Nanobody variants against an OmpH family outer membrane protein

The starting design is a 118-residue nanobody (VHH) that lies against a mostly helical site on an OmpH family outer membrane protein from Bacteroidota. All structures and effects on binding described here come from a prediction model, not from laboratory tests.

Target sequence: MKKFFLAAIGLSMLASCQQPAAVENTEKGIRLAYVRIESLQSQYNYFQELVGELQAEEEKIVVELQRRQQELQTNIELYQQEAPKMTARQREANEADLRRVQQNYLQVEQAAQGQMMQRQNDLTVMMREDMNSAIETLKEELNLDFILLYEEGGQIIYANDEYDITERMVRMLNENRENPSEEEATEATEEAADSAVVE

Starting nanobody sequence: QVQLQESGGGLVQPGGSLRLSCIASGRIYDNYQMGWFRQVPGKERTFVSGIFWSDGSTYYVNSVKGRFTISRDRAKNTVYLQMNSLKPEDTAVYYCAAFDKKLYLFYWGQGTQVTVSS

The predicted pose of the binder on its target:
């Protein structure tokens, strides 16, 4: 109860401070905020959902490649056991077939890695687009001149926590996906349809 | 944080060769994949070739296999793309990329133009 009476006294003193025009000049300084990228990504549900889908697909690819590699290894071992009983022509034919299978395995592996890199880039493009949309709103709400990207080991050695807007940006990103605009929902449907056609 | 700068683009006839270089300023960590993407105006960037920084393992999109070779020099903090048997469809702006899979972050160079025309 005593703290409320002190606040009333403070209001009287604040009334006398409302007059200086110099206070308006100090408000023209640079307004900064920063976002912790690792924390932002870990708390953005849609991003984590897409990461989970990529990881599940990668796991399926790894399992299939391991199965193919095991089959190739088994065939090599069988050939090595039978090769002393073969003619030179039979050995040459068997070795050519094993090389063909090995080259096919390598081609499948490299194509899978290239597809994963492309999909990882597509994910980061979506993330950047979503962040840019949120930034357009936040810069106006908070009247910001700069929003800095904080990453561990980056250019920012120290930043006061009061400039950290990560949680506010996380909230906005997650809310935007739960309540998409009509235009955003239409665009997402078109991208899903295009991906289904390509596959 | 890493900064990337490409060089070696230019104009070349079909069947010709170019060698792109990408020098990095800053730390390239062993968990990074380095690589090249390309972009035709009005289209999204598409993957071309990648290399694991740790062990030098390479991979390619099918359309460039046998024609392009990616390599790295760890001592010079540099990635190369040797492009042979160039085709008109290889015409694009080529971007060097560094991918940090831990953070799902791409770092990009400014790009270098490659034009293949008869």

Residues are numbered sequentially along each chain, without an antibody numbering scheme. The binder's framework residues Phe37, Phe47 and Trp108, with Phe52 and Tyr59 of CDR2, cover the target helix from Gln110 to Asn121. CDR3 touches the same helix and reaches across to target Ile37, Gln41, Phe47, Val51 and Glu58, and to Glu151 in a loop. Each variant is compared with the baseline, meaning the best design up to that point.

L103N with Y104F in CDR3 gives a likely better binder than the baseline. Leu103 rests on target Glu38 and makes a backbone hydrogen bond to Gln41, whereas Asn103 only grazes them. Phe104 keeps the tyrosine's contacts with target Phe47, Val51 and Leu123, adds Leu54, Gln120 and Thr124, and bonds to Gln41 through its backbone. A fuller fit in this largely hydrophobic pocket may explain the gain, though neither edit is tried alone. Both carry forward.

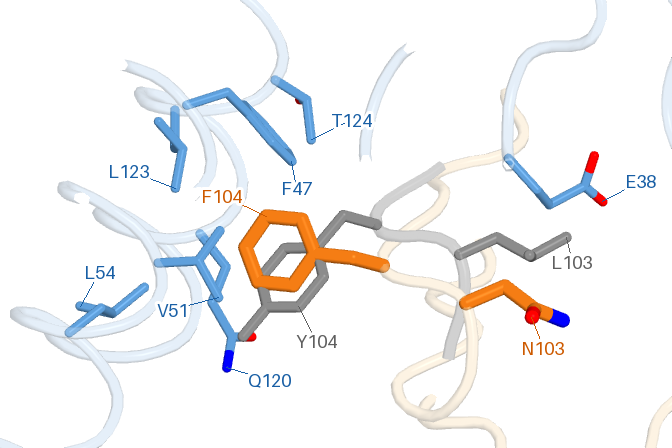
L103N and Y104F near target Glu38, Phe47, Val51 and Leu123, with old side chains gray, new ones orange and target residues blue. Dashes in these pictures mark polar contacts in a single prediction; the text follows the consensus of the predictions, so the two can differ.

Against the baseline, F104Y with F106S likely loses on binding by a wide margin. The model cannot place this variant reliably. In the baseline, Phe106 lies across target Met117, Gln120, Asn121 and Thr124, a surface that serine is too small to cover. Since the starting design docks with Tyr104, the serine is the more plausible cause.

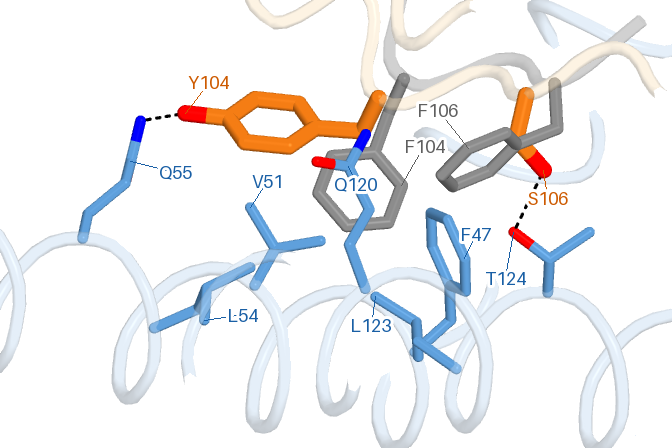
F104Y and F106S with target Phe47, Val51, Gln120 and Leu123.

The F99W variant is predicted to bind much worse than the baseline. Phe99, in CDR3, touches target Met117 and Gln120. Tryptophan keeps only Met117, and the binder's Phe104 loses target Thr124. The larger ring may not fit here without shifting the loop.

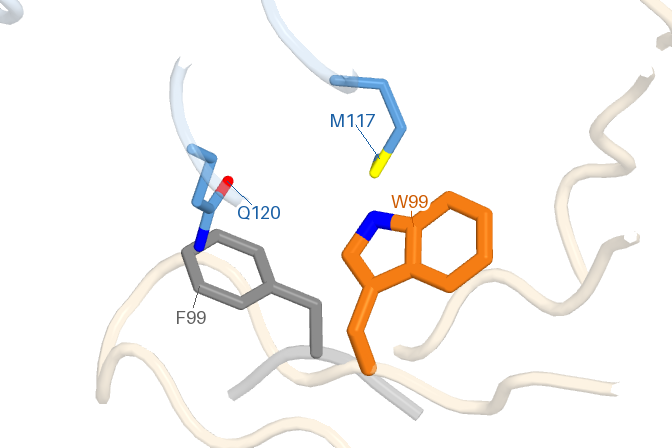
F99W with target Met117 and Gln120.

With F106E and Y107V, the binder is expected to bind far less tightly. No dependable pose emerges. The edits put a charge where Phe106 meets the target helix and remove Tyr107, which leans on target Glu151 and hydrogen bonds to it. Valine has neither the reach nor the hydroxyl for that role, but the effects of the two edits cannot be separated.

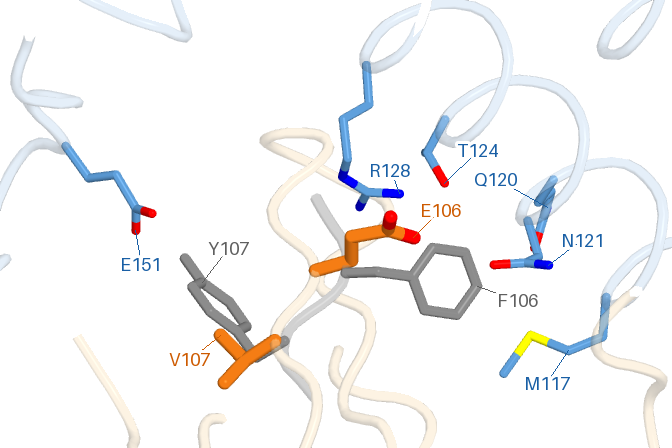
F106E and Y107V laid onto the earlier design's pose, with target Met117, Asn121, Thr124 and Glu151.

F52Y in CDR2 makes for a likely poorer binder than the baseline. Phe52 sits against target Gln113, while tyrosine hardly reaches it and its hydroxyl gains no bond. The binder's Tyr107 also lets go of target Glu151. The contacts do not explain how so small an edit causes that distant loss.

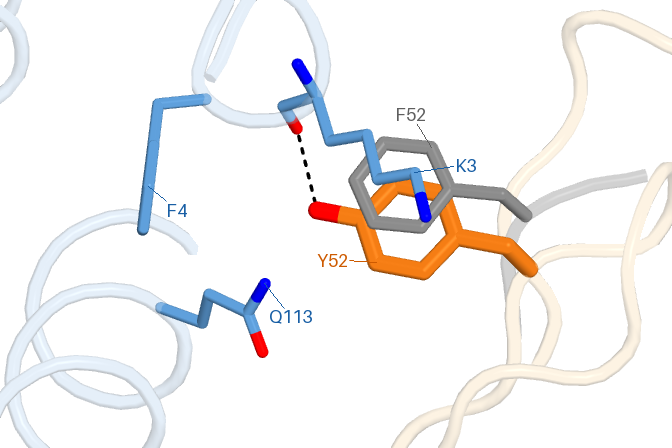
F52Y with target Gln113, Lys3 and Phe4.

Against the baseline, Y59H with Y107W likely loses heavily on binding. The docking becomes too uncertain to read new contacts. Tyr59 spreads over target Gln113, Gly114 and Met117, where the lack of a glycine side chain leaves room for a flat ring. Histidine is smaller and more polar, and tryptophan at 107 lacks the hydroxyl that could bond to target Glu151. Either change could contribute.

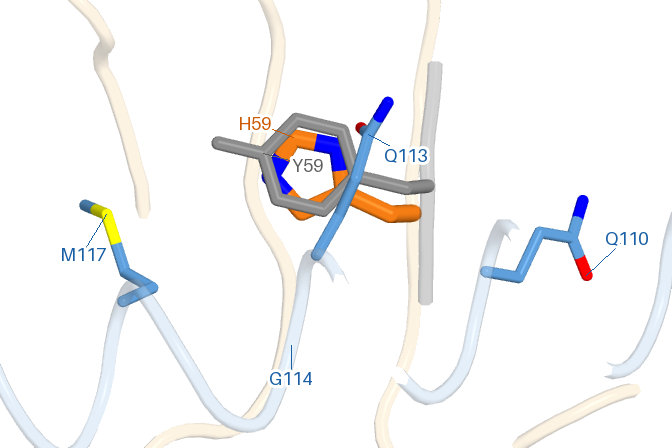
Y59H with target Gln110, Gln113, Gly114 and Met117.

The Y107T variant is predicted to bind worse than the baseline. Threonine has no lasting contact with the target, so both the packing and the hydrogen bond at Glu151 go. Framework Lys65 also loses target Gln110. Threonine has a hydroxyl too, which suggests that this position needs the length of the tyrosine to deliver it.

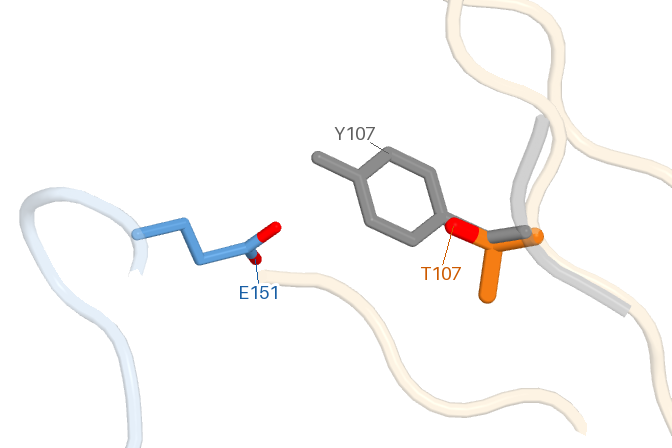
Y107T with target Glu151.

With Y59F, F104Y and Y107L, binding is expected to be much weaker. Phe59 keeps the tyrosine's contacts and adds target Gln110. Tyr104 holds only target Phe47, Val51 and Leu123, and Leu107 leaves Glu151. The binder's Asn103 gains a hydrogen bond to target Glu38, but Arg45 and Thr58 lose backbone bonds to target Gln118 and Gln110, and Phe99 loses target Met117. Removing Tyr107 probably contributes, as Y107T suggests, though the damage is widespread.

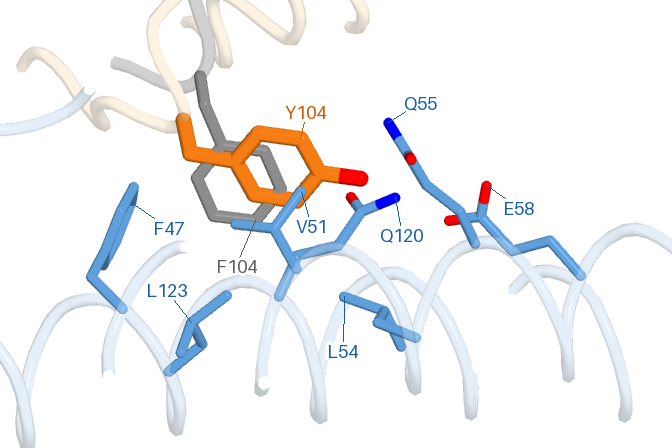
F104Y with target Phe47, Val51, Leu54 and Leu123.

Y59V, L105M and Y107T together give a likely far poorer binder than the baseline. Val59 keeps target Gln113 but loses Gly114 and Met117. Met105 only brushes target Ile37 and Gln41, where leucine sits firmly on Ile37. Thr107 again misses target Glu151, and the binder's Lys65 again loses Gln110. The drop exceeds that of Y107T alone, so the thinner packing at 59, 105 or both appears to add a cost.

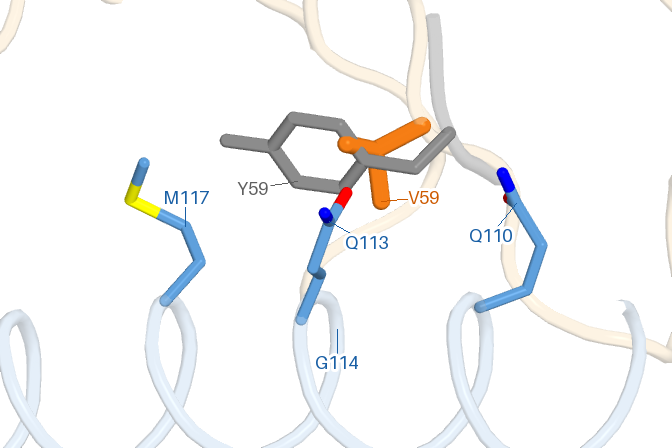
Y59V with target Gln110, Gln113, Gly114 and Met117.

Against the baseline, F99V with F106E likely loses on binding. Val99 touches target Met117 but not Gln120. Glu106 hydrogen bonds to target Asn121 and stays against Thr124, yet gives up Met117 and Gln120. The binder's Phe104 loses target Thr124, and Tyr107 loses target Glu151. The new polar bond apparently cannot replace the surface that the two rings cover.

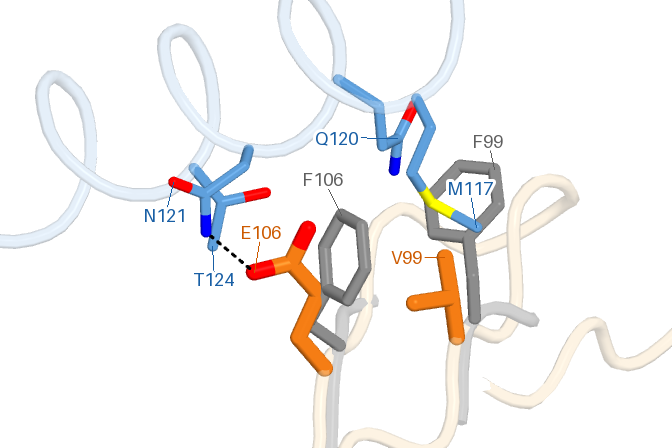
F99V and F106E with target Met117, Gln120, Asn121 and Thr124.

The F99N variant is predicted to bind much worse than the baseline. Asparagine hydrogen bonds to target Gln120 but leaves Met117. The binder's Lys101 comes into contact with Gln120, while Phe104 again loses target Thr124. That loss also accompanies tryptophan and valine at 99, so Phe99 may help hold CDR3 in shape as well as touching the target.

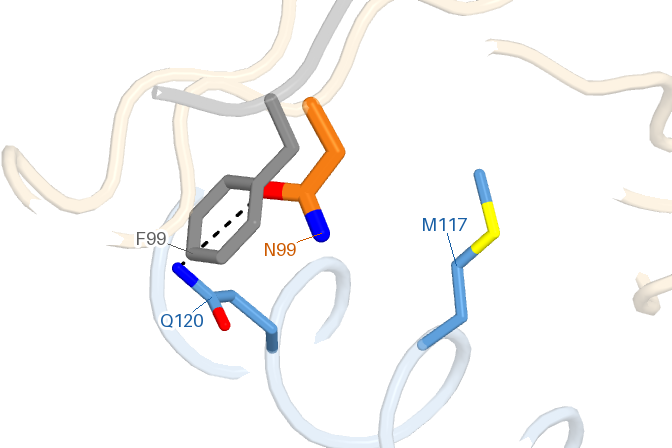
F99N with target Met117 and Gln120.

With F104M and F106L, the binder is expected to bind far less tightly. The model finds no convincing placement. Both new side chains are hydrophobic, but they replace the rings that fill the target's Phe47, Val51 and Leu123 pocket and cover the helix beside it. Hydrophobicity alone seems insufficient at one or both positions, where a flat, rigid shape may matter.

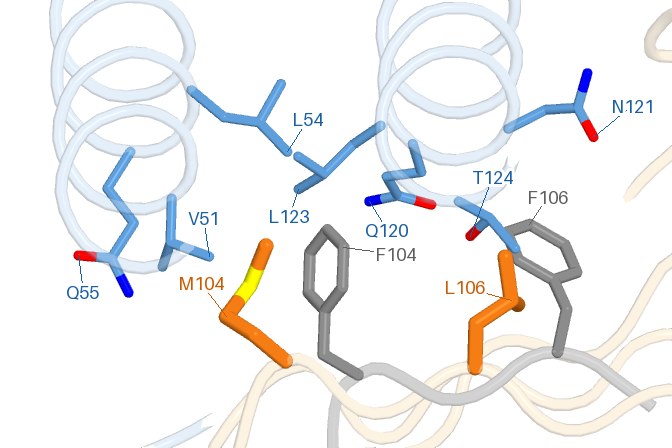
F104M and F106L with target Val51, Leu54, Gln120, Asn121 and Leu123.

Q33K in CDR1 yields a likely better binder than the baseline. Gln33 rests against target Met117, and lysine keeps that contact while adding a hydrogen bond to Gln120. Its long carbon chain can lie along the methionine and still bring an amine to a polar partner, which plausibly explains the gain. Elsewhere, the binder's Asn103 gains a backbone bond to target Gln41, and Phe99 comes off target Met117. Q33K carries forward.

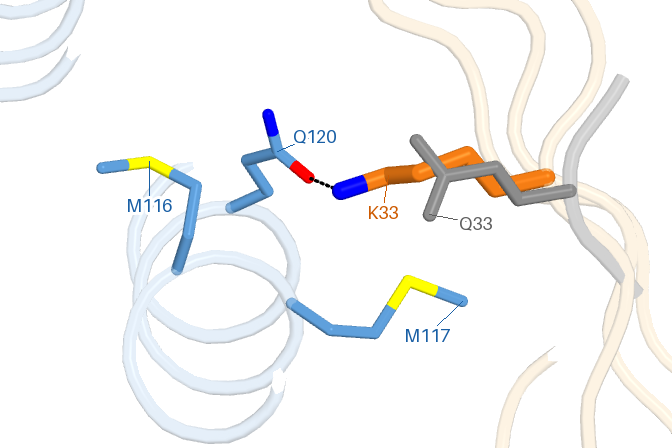
Q33K with target Met116, Met117 and Gln120.

Against the baseline, F99R likely loses badly on binding. The complex can no longer be modelled with confidence. Phe99 now touches only target Gln120, yet it still resists replacement. A long, charged arginine may disturb the loop or repel the binder's Lys33, which reaches the same glutamine.

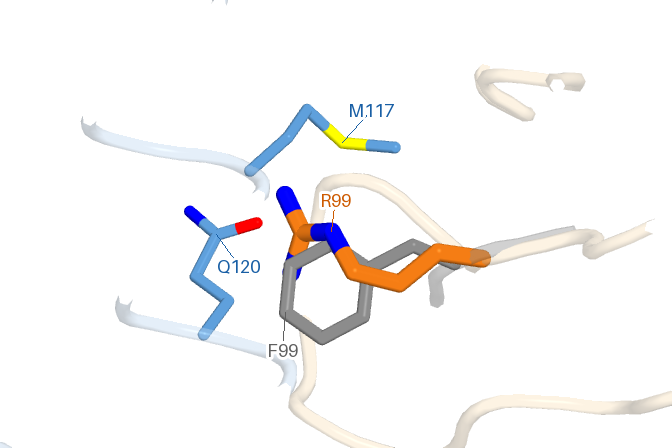
F99R with target Met117 and Gln120.

The variant with K101R, K102R and F104Y in CDR3 is predicted to bind better than the baseline. Arg101 keeps the lysine's salt bridge to target Glu58, and position 102 has no stable target contact before or after. Tyr104 retains target Phe47, Val51, Gln120 and Leu123, trades Leu54 and Thr124 for Gln55, and hydrogen bonds to Gln120 and, through its backbone, Gln41. The binder's Lys33 gains a salt bridge to target Glu58, and Lys65 a hydrogen bond to target Gln110. This richer polar network may underlie the gain, though no single edit can be credited. Tyrosine at 104 also appears in less favored designs, so its value may depend on its neighbors. All three edits carry forward.

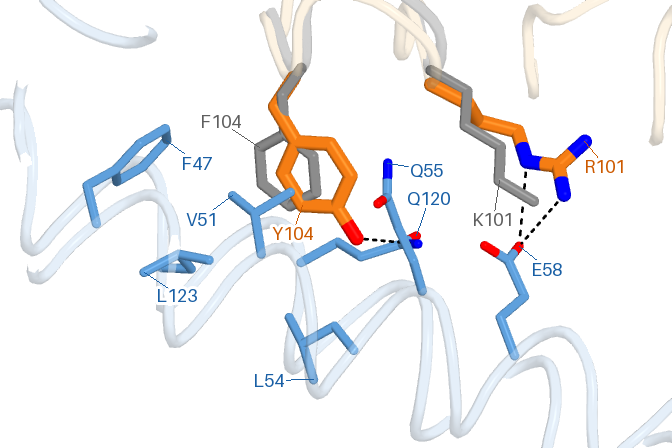
F104Y and K101R with target Phe47, Val51, Gln55, Glu58 and Gln120.

With Y59S and Y104L, binding is expected to be much weaker. The predicted pose is unreliable. Serine cannot span the target helix from Gln110 to Met117 as Tyr59 does, and leucine offers the pocket neither a ring nor a hydroxyl. Both losses are plausible causes.

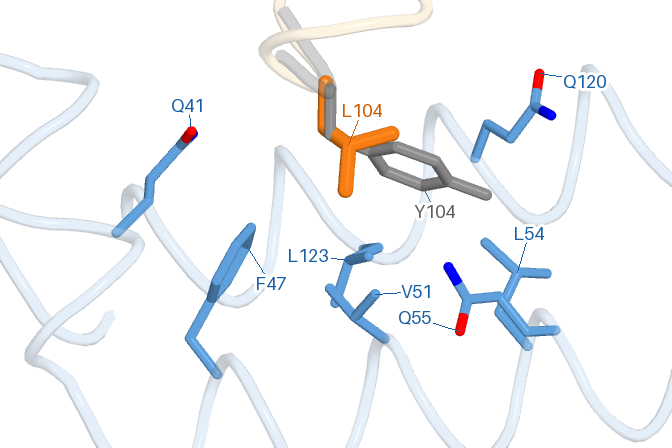
Y104L with target Gln41, Phe47, Val51, Gln120 and Leu123.

The best design overall carries Q33K, K101R, K102R and L103N, with position 104 back at its original tyrosine. It is predicted to bind far better than the starting design, and its interface is modelled with confidence.

Final nanobody sequence: QVQLQESGGGLVQPGGSLRLSCIASGRIYDNYKMGWFRQVPGKERTFVSGIFWSDGSTYYVNSVKGRFTISRDRAKNTVYLQMNSLKPEDTAVYYCAAFDRRNYLFYWGQGTQVTVSS

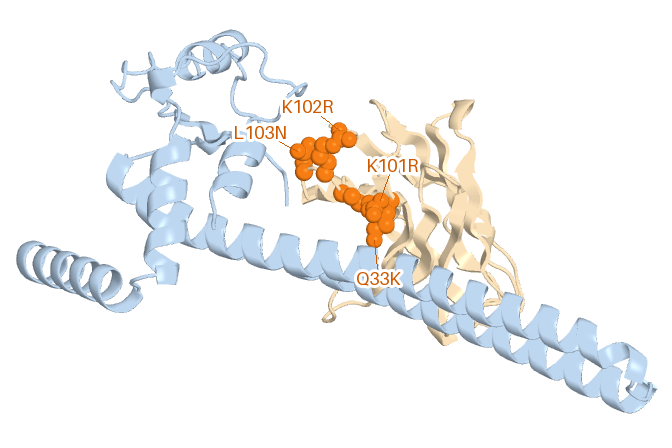
The final complex, with the target pale blue, the binder pale orange and side chains that differ from the start as orange spheres.

The predictions favor a binder that covers the target helix around Met117 with aromatic side chains. Phe99 is the clearest case, since larger, polar and charged replacements each lower predicted binding on their own. Phe52 is preferred to tyrosine beside target Gln113. Tyr59 and Phe106 also look worth keeping, although they are only changed alongside other edits. The target's Phe47, Val51 and Leu123 pocket suits phenylalanine or tyrosine at binder position 104, and target Glu151 is best met by Tyr107.

Around these rings, the predictions favor long, positively charged side chains at 33 and 101, within reach of target Glu58, with Lys33 also bonding to target Gln120. Position 103 accepts asparagine, and the best design keeps Leu105 against target Ile37. The edits to avoid are those that swap an interface ring for a small, aliphatic or charged side chain, even when it gains a hydrogen bond, and those that enlarge the ring at 99.